Scientist: The target is a bacterial RCK N-terminal domain-containing protein.

Its sequence is: MNWILLIGDEKFNLDVIKAIKHPDSIRCYDVNEIKNRYCVDFGTDHIFYDYDETGSILMDYERKDLKKIPFKNPHIIIMTYTSEERLRNILQHSIFPKGIYVDNDFGLIIPMEEYVRLGMPTR

The starting nanobody, numbered sequentially along its chain, is: QVQLQESGGGLVQAGGSLRLSCAASGNIRSRSAMGWYRQAPGKEREFVAGILRQGITNYADSVKGRFTISRDNAKNTVYLQMNSLKPEDTAVYYCAVGFFLLFGGLEGVLYWGQGTQVTVSS

Backbone model:
Amino acid sequence: MNWILLIGDEKFNLDVIKAIKHPDSIRCYDVNEIKNRYCVDFGTDHIFYDYDETGSILMDYERKDLKKIPFKNPHIIIMTYTSEERLRNILQHSIFPKGIYVDNDFGLIIPMEEYVRLGMPTR
Amino acid sequence: QVQLQESGGGLVQAGGSLRLSCAASGNIRSRSAMGWYRQAPGKEREFVAGILRQGITNYADSVKGRFTISRDNAKNTVYLQMNSLKPEDTAVYYCAVGFFLLFGGLEGVLYWGQGTQVTVSS
């Protein structure tokens, strides 16, 4: 199990994620009693989207990394995946909002469009 | 994968102190939090303390002022200094790595340690 971080402006939240179609998904649901976790189930694998409501992830960003993020009040969603092939398929074929950033948690903080163009490196 | 190895548990009299350690091996991602949870017999596992990579901490109300969490990022090791121990602190203590551990909850835990027993006698 591994993850990337999705970074958007103050309008970026799970409602935005829920509007995205996920090819080959079997079901999508809010995890019970975890209002900030959305699951997309593909049967053999899944994706979690976790919204950082408390800002605990954001507060652990160093100043050097915050400078790479163009939003005054960034919102962060953790995208957790069990399959790299699934991650790449979703990022290539689903329509994410323009202007969001990806932190691959391995040294890249760049726009989603650039992340896809570079082949979506997870390491 | 990440593997977690706890140490430092044992038997101690009420009012005493223990220091737990947990070394993580493998690749800990830079945005991961580390923390301690505990489980007493017949009870659910509960949050004790969490710490971010930059050293920001939070504690369960029941341990505030008595326990101190710290981490050594170079060694990927988290510590729990437990002072003024009470019989109600008796539990198996689990090291954890994951997200959102600063504010508790079990859903953010990605990796658990095997646990170390702490027993506080009256």

Colleague: All structures here, and all verdicts on whether binding rises, falls or holds, are computed rather than measured.

Scientist: What happens with p.Asn27Arg and p.Ser32Trp in the binder's CDR1, plus p.Gln54Lys in CDR2?

Colleague: The design ranks far lower than the start. Binder Gln54 originally hydrogen-bonds to the backbone of target Met59, Asp60 and Tyr61, while the other two positions only graze the target. The variant cannot be placed reliably, so no single mutation can be blamed.

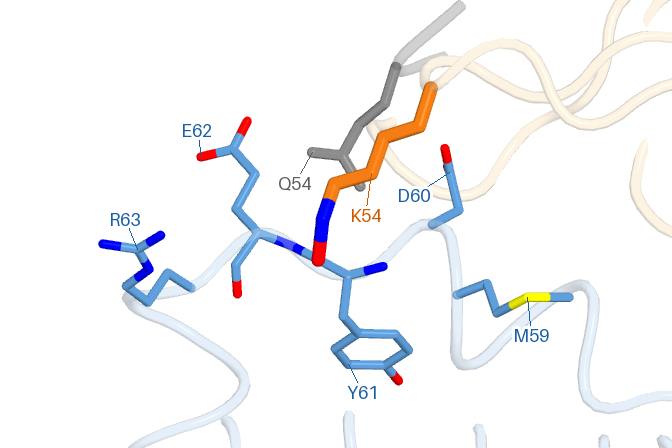
The p.Gln54Lys site near target Met59, Asp60 and Tyr61, with the old side chain gray, the new one orange and target residues blue. Each close-up shows one of several predicted models, with close polar atoms joined by dashes; a bond that most other predictions lack is treated as absent in the text.

Scientist: What about p.Arg53Lys in CDR2?

Colleague: Computed binding is about the same, and the start remains the best design so far. Either residue hydrogen-bonds to target Asp60 through its own backbone, which probably explains why the swap matters little.

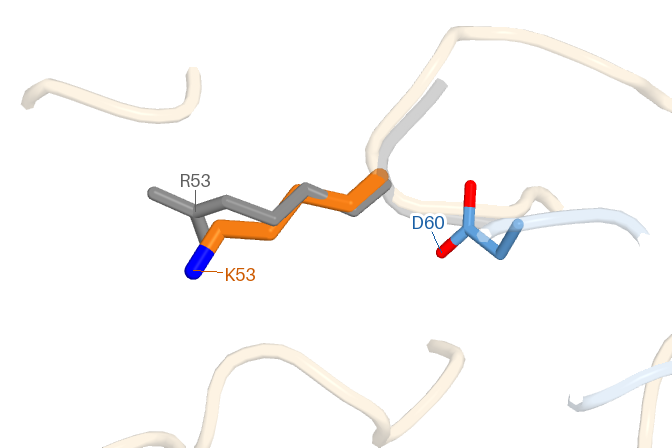
The p.Arg53Lys site beside target Asp60.

Scientist: And p.Phe103His in CDR3?

Colleague: It is computed to be unfavorable. Phenylalanine rests against target Thr54 and Ser56. Histidine hydrogen-bonds to both but packs only against Thr54, so the new polar bonds apparently do not repay the loss of a more hydrophobic ring.

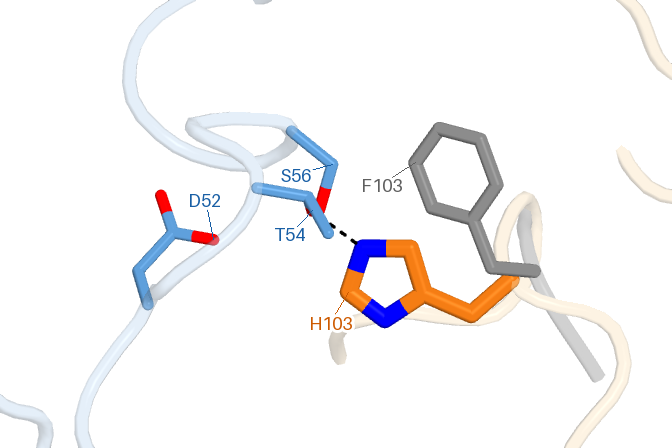
The p.Phe103His site with target Asp52, Thr54 and Ser56.

Scientist: How does p.Arg29Leu in CDR1 fare with p.Phe99Ser and p.Leu102Val in CDR3?

Colleague: Computed binding goes down sharply, with no dependable pose. The mutations remove binder Arg29's salt bridge to target Asp105 and binder Phe99's packing against target Trp3, Ile57 and Ile78. Binder Leu102 has little contact to lose, but the effects cannot be separated.

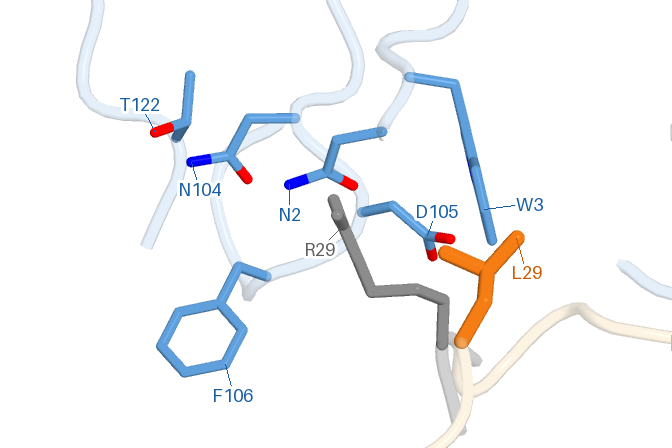
The p.Arg29Leu variant laid onto the earlier pose, near target Asn2, Trp3 and Asp105.

Scientist: Suppose CDR3 takes p.Phe100Leu, p.Leu102Asn and p.Leu110Arg.

Colleague: That greatly underperforms in silico. Binder Phe100 lies against target Asp50, Asp52, Ile57 and Ile78, whereas neither the new Leu100 nor Asn102 holds a steady contact. Binder Arg110 still meets target Trp3, but the pose shifts. Losing the aromatic ring may contribute.

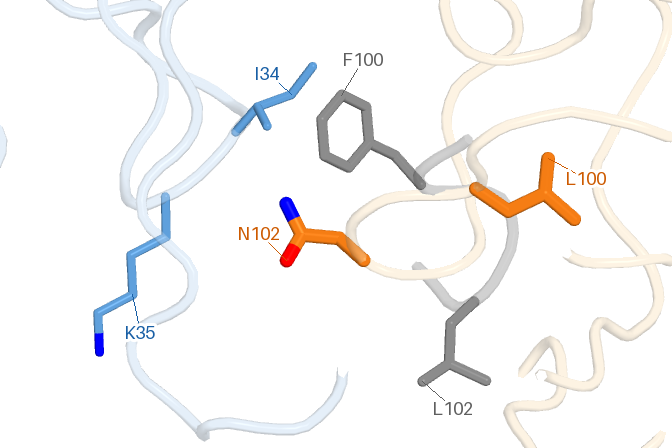
The p.Phe100Leu and p.Leu102Asn sites near target Ile34 and Lys35, with the old binder laid onto the new pose.

Scientist: What does p.Arg29Gln in CDR1 do alone?

Colleague: It ranks about level with the start and is not kept. Glutamine replaces the salt bridge to target Asp105 with a hydrogen bond and stays against target Trp3, suggesting that this position can do without a positive charge.

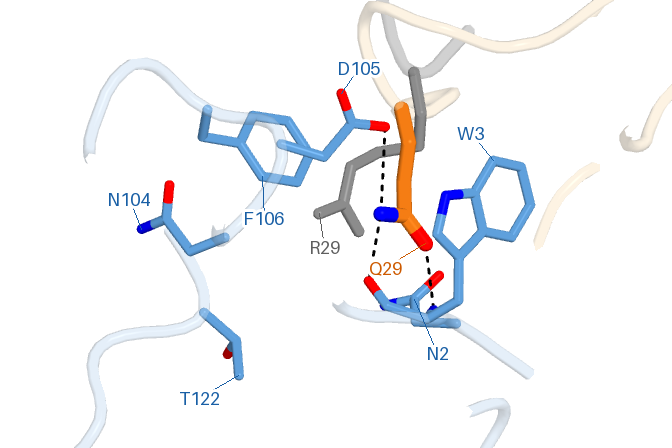
The p.Arg29Gln site with target Asn2, Trp3 and Asp105.

Scientist: And p.Phe100Met in CDR3?

Colleague: Computed binding goes down. Methionine only skims target Asp50, Tyr51, Asp52 and Ser56, and the packing against target Ile57 and Ile78 disappears. A flexible chain seems a poor substitute for the broad ring.

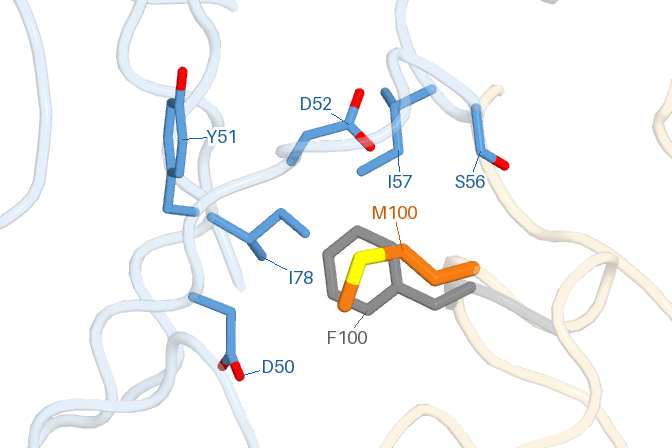
The p.Phe100Met site with target Asp50, Asp52, Ile57 and Ile78.

Scientist: What comes of p.Leu52Ile in CDR2 with p.Gly108Asp and p.Leu110Met in CDR3?

Colleague: This design ranks far lower. In the start, binder Leu52 contacts target Met59 and Asp60, binder Leu110 contacts target Trp3, and binder Gly108 brushes target Arg37. No trustworthy pose emerges for the variant, leaving the cause open.

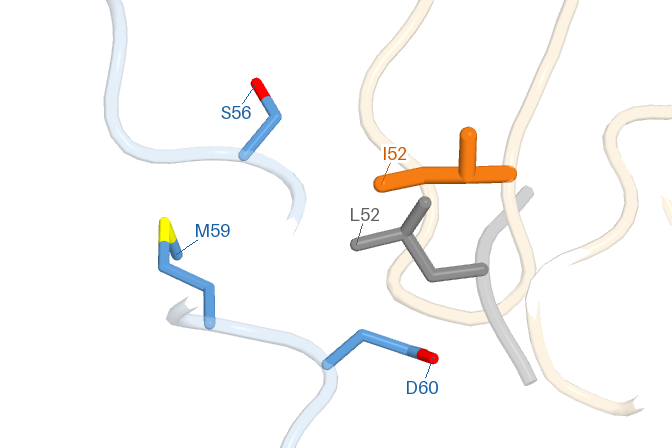
The p.Leu52Ile site with target Ser56, Met59 and Asp60.

Scientist: How about p.Phe99Asn in CDR3?

Colleague: Computed binding goes up greatly, making this the best design so far. Asparagine keeps the packing against target Trp3 and Ile78, gives up target Ile57 and adds a hydrogen bond to target Thr80. The pose shifts, moving binder Leu52 from target Met59 to Ile57 and bringing binder Ile56 against target Ser56. A smaller, polar side chain may suit this partly polar spot and let the loops settle differently.

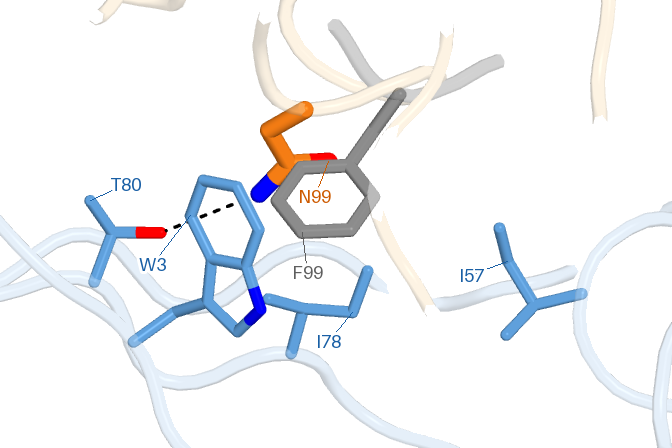
The p.Phe99Asn site with target Trp3, Ile57, Ile78 and Thr80.

Scientist: With Asn99 carried forward, what about p.Arg29Gln in CDR1, p.Gln54Gly in CDR2 and p.Gly98Tyr in CDR3?

Colleague: The design outperforms the best design so far in silico, so all three are kept. Binder Gln29 loses the salt bridge but keeps the hydrogen bond to target Asn2. Binder Gly54 retains the backbone bond to target Asp60, and binder Tyr98 hardly reaches target Trp3. Meanwhile, binder Arg31 trades salt bridges with target Asp65 and Asp103 for contact with target Ile57 and Asp60, and binder Ser30 gains a backbone-to-backbone bond with target Asp105. That rearrangement may be the benefit, though no one mutation can be credited.

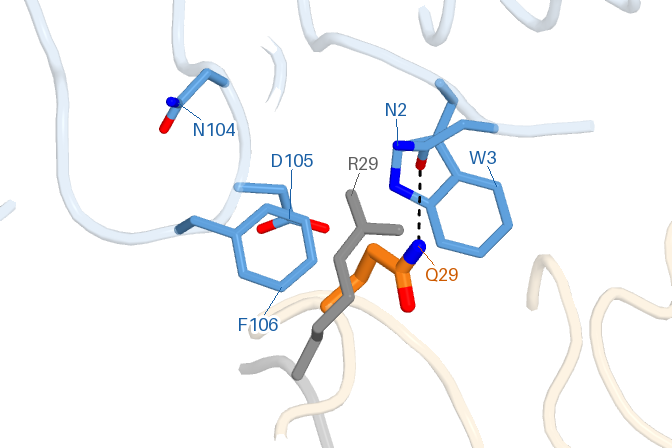
The p.Arg29Gln site with target Asn2, Trp3, Asp105 and Phe106.

Scientist: From there, what do p.Ser30Tyr in CDR1 and p.Tyr98Asp and p.Leu102Asn in CDR3 do?

Colleague: Together they are computed to be strongly unfavorable. Binder Tyr30 adds contact with target Phe106, and position 98 stays marginal. However, binder Leu102 now sits against target Arg37 and Asp50, and asparagine loses that packing. CDR2 also sheds contacts, and both losses may count.

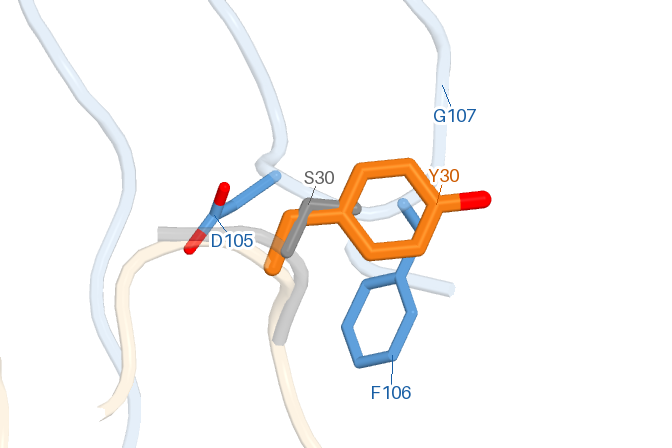
The p.Ser30Tyr site with target Asp105, Phe106 and Gly107.

Scientist: And p.Ser32Val in CDR1, p.Gly55Phe in CDR2 and p.Glu107Asp in CDR3?

Colleague: Computed binding goes down steeply. Contacts at binder positions 32 and 55 look unchanged, but binder Glu107's salt bridge to target Arg37 gives way to packing against target Ile34. Aspartate may be too short to bridge. Binder Arg31 also loses its packing on target Ile57 and Asp60, so the cause could be shared.

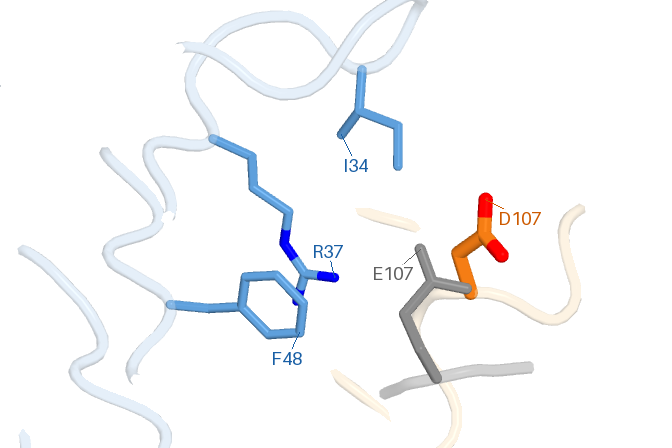
The p.Glu107Asp site with target Ile34, Arg37 and Phe48.

Scientist: What does p.Leu52Val in CDR2 do by itself?

Colleague: It ranks far lower. Leucine spans target Ile57 and Asp60, while valine reaches only Asp60, and binder Ile56 comes away from target Ser56. The shorter, beta-branched side chain probably cannot cover the hydrophobic surface here.

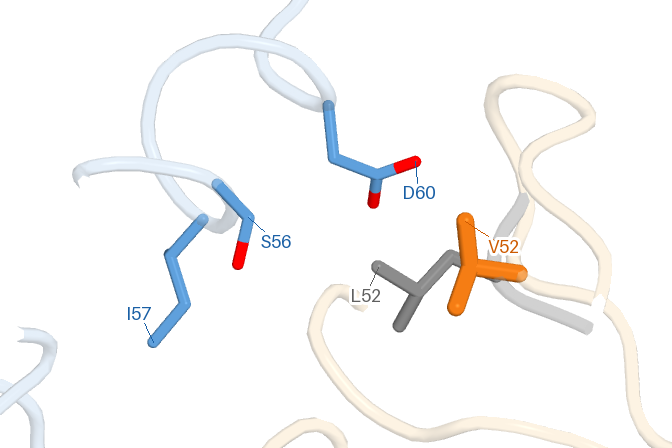
The p.Leu52Val site with target Ser56, Ile57 and Asp60.

Scientist: How do p.Gln29Phe and p.Arg31Ile in CDR1 fare with p.Leu102Ser in CDR3?

Colleague: They underperform in silico by a wide margin. Binder Phe29 lacks the hydrogen bond to target Asn2. Binder Ile31 still touches target Leu5 and Tyr61 but cannot form arginine's salt bridge to target Asp60, and binder Ser102 scarcely meets target Arg37. Lost polar bonds and lost packing are both plausible causes.

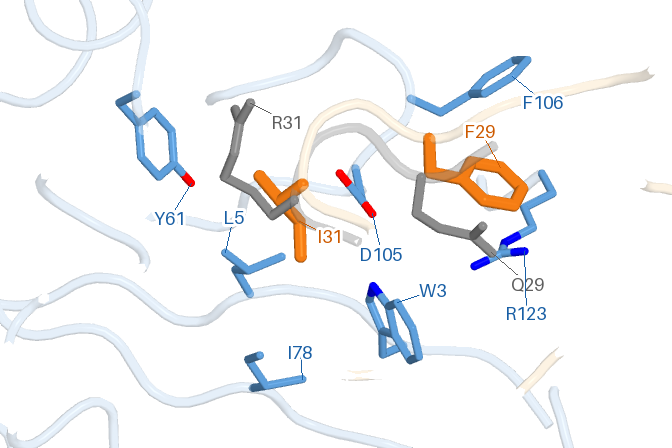
The p.Arg31Ile and p.Gln29Phe sites with target Trp3, Leu5, Tyr61, Asp105 and Phe106.

Scientist: What about p.Arg31Val in CDR1, p.Gly54Lys in CDR2 and p.Asn99Pro in CDR3?

Colleague: The combination is computed to be highly unfavorable, and its placement is uncertain. Valine removes the charge that pairs with target Asp60, and proline might distort the loop beside target Trp3 and Ile78, but neither effect is isolated.

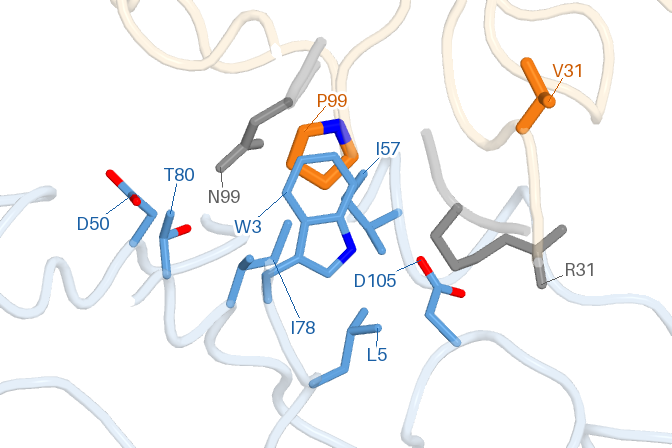
The p.Arg31Val and p.Asn99Pro sites laid onto the earlier pose, near target Trp3, Leu5, Ile78 and Asp105.

Scientist: And p.Gln29Met and p.Arg31Phe in CDR1 with p.Leu102Gly in CDR3?

Colleague: That design ranks far lower, with no convincing pose. It removes the amide that bonds to target Asn2, the charge facing target Asp60 and the side chain covering target Arg37 and Asp50. Any of these could matter.

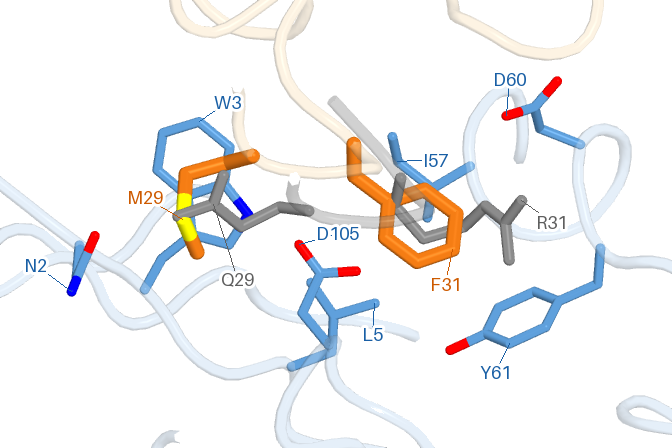
The p.Arg31Phe and p.Gln29Met sites with target Asn2, Trp3, Asp60 and Asp105.

Scientist: What happens with p.Leu110Tyr in CDR3?

Colleague: Computed binding goes down a great deal. Both side chains lie against target Met1 and Trp3, so the local contacts do not explain it. Binder Asn99 loses target Trp3 and CDR2 loses contacts with target Ser56 and Asp60, hinting that the larger ring disturbs the wider fit.

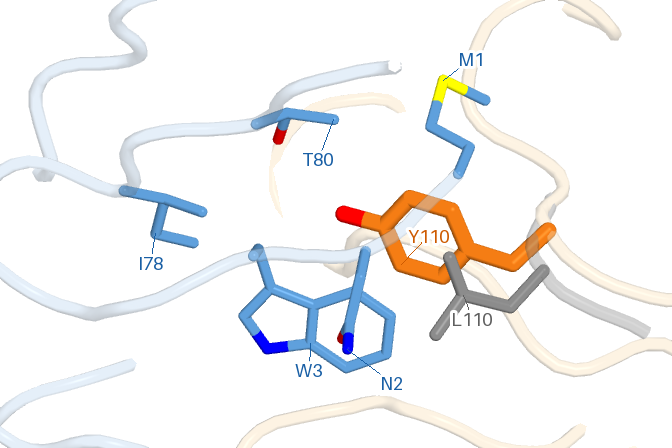
The p.Leu110Tyr site with target Met1, Asn2 and Trp3.

Scientist: How about p.Gln29Arg in CDR1 with p.Gly54Arg and p.Ile56Val in CDR2?

Colleague: It underperforms in silico. Binder Arg29 regains the salt bridge to target Asp105 but no longer packs against target Trp3 or Phe106. Binder Arg54 adds packing against target Asp60 and Glu62, while binder Val56 keeps target Met59 and loses Ser56. The gains apparently fail to offset the losses.

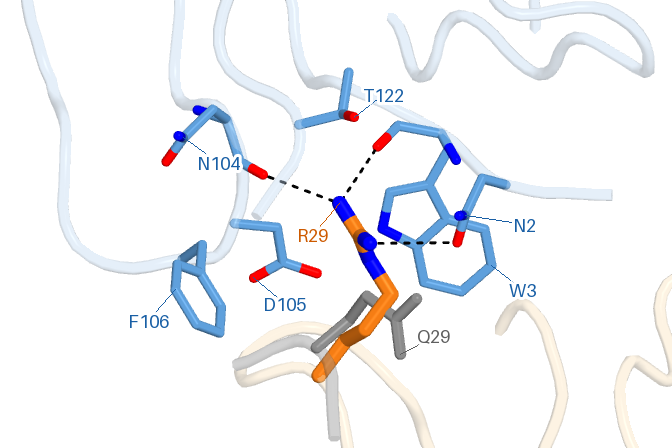
The p.Gln29Arg site with target Asn2, Trp3, Asn104 and Asp105.

Scientist: Which design is best overall?

Colleague: The one carrying p.Arg29Gln, p.Gln54Gly, p.Gly98Tyr and p.Phe99Asn. It ranks far higher than the start, and its interface is predicted with confidence.

Its sequence is: QVQLQESGGGLVQAGGSLRLSCAASGNIQSRSAMGWYRQAPGKEREFVAGILRGGITNYADSVKGRFTISRDNAKNTVYLQMNSLKPEDTAVYYCAVYNFLLFGGLEGVLYWGQGTQVTVSS

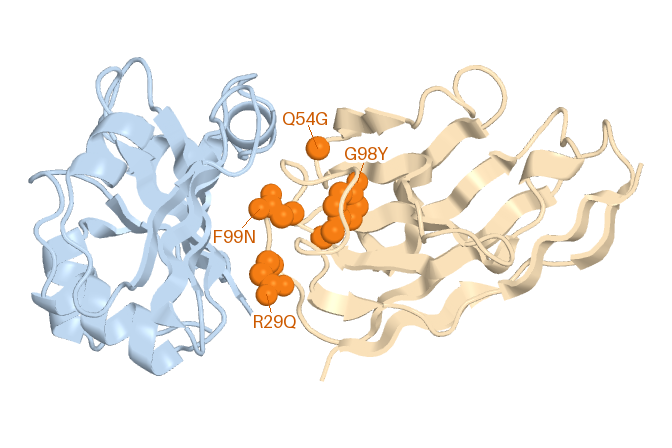
The whole final complex, with the target pale blue, the binder pale orange and side chains that differ from the start as orange spheres.

Scientist: So what does this target want from a binder?

Colleague: The predictions favor polar contacts at its aspartates, supported by closely fitted packing. In CDR1, that means Ser30 bonding to target Asp105 and Arg31 pairing with target Asp60, while a neutral amide suffices at binder position 29. In CDR2, the backbone at positions 53 and 54 holds target Asp60, with Leu52 reaching target Ile57 and binder Ile56 covering target Ser56 and Met59.

In CDR3, asparagine in place of phenylalanine at 99 is the clearest gain, although its bond to target Thr80 is absent from the final model. There, binder Leu101 covers target Asp50, Asp52, Ile57 and Ile78, and binder Phe100 rests on target Ser56. Binder Leu102 and Glu107 engage target Arg37, and binder Leu110 lies against target Met1 and Trp3.

The predictions argue against shortening binder Leu52 or enlarging Leu110 to tyrosine and, at least in the starting pose, against methionine at 100 or histidine at 103. Replacing binder Arg31, Leu102 or Glu107 also looks risky, though that evidence comes only from combined mutations.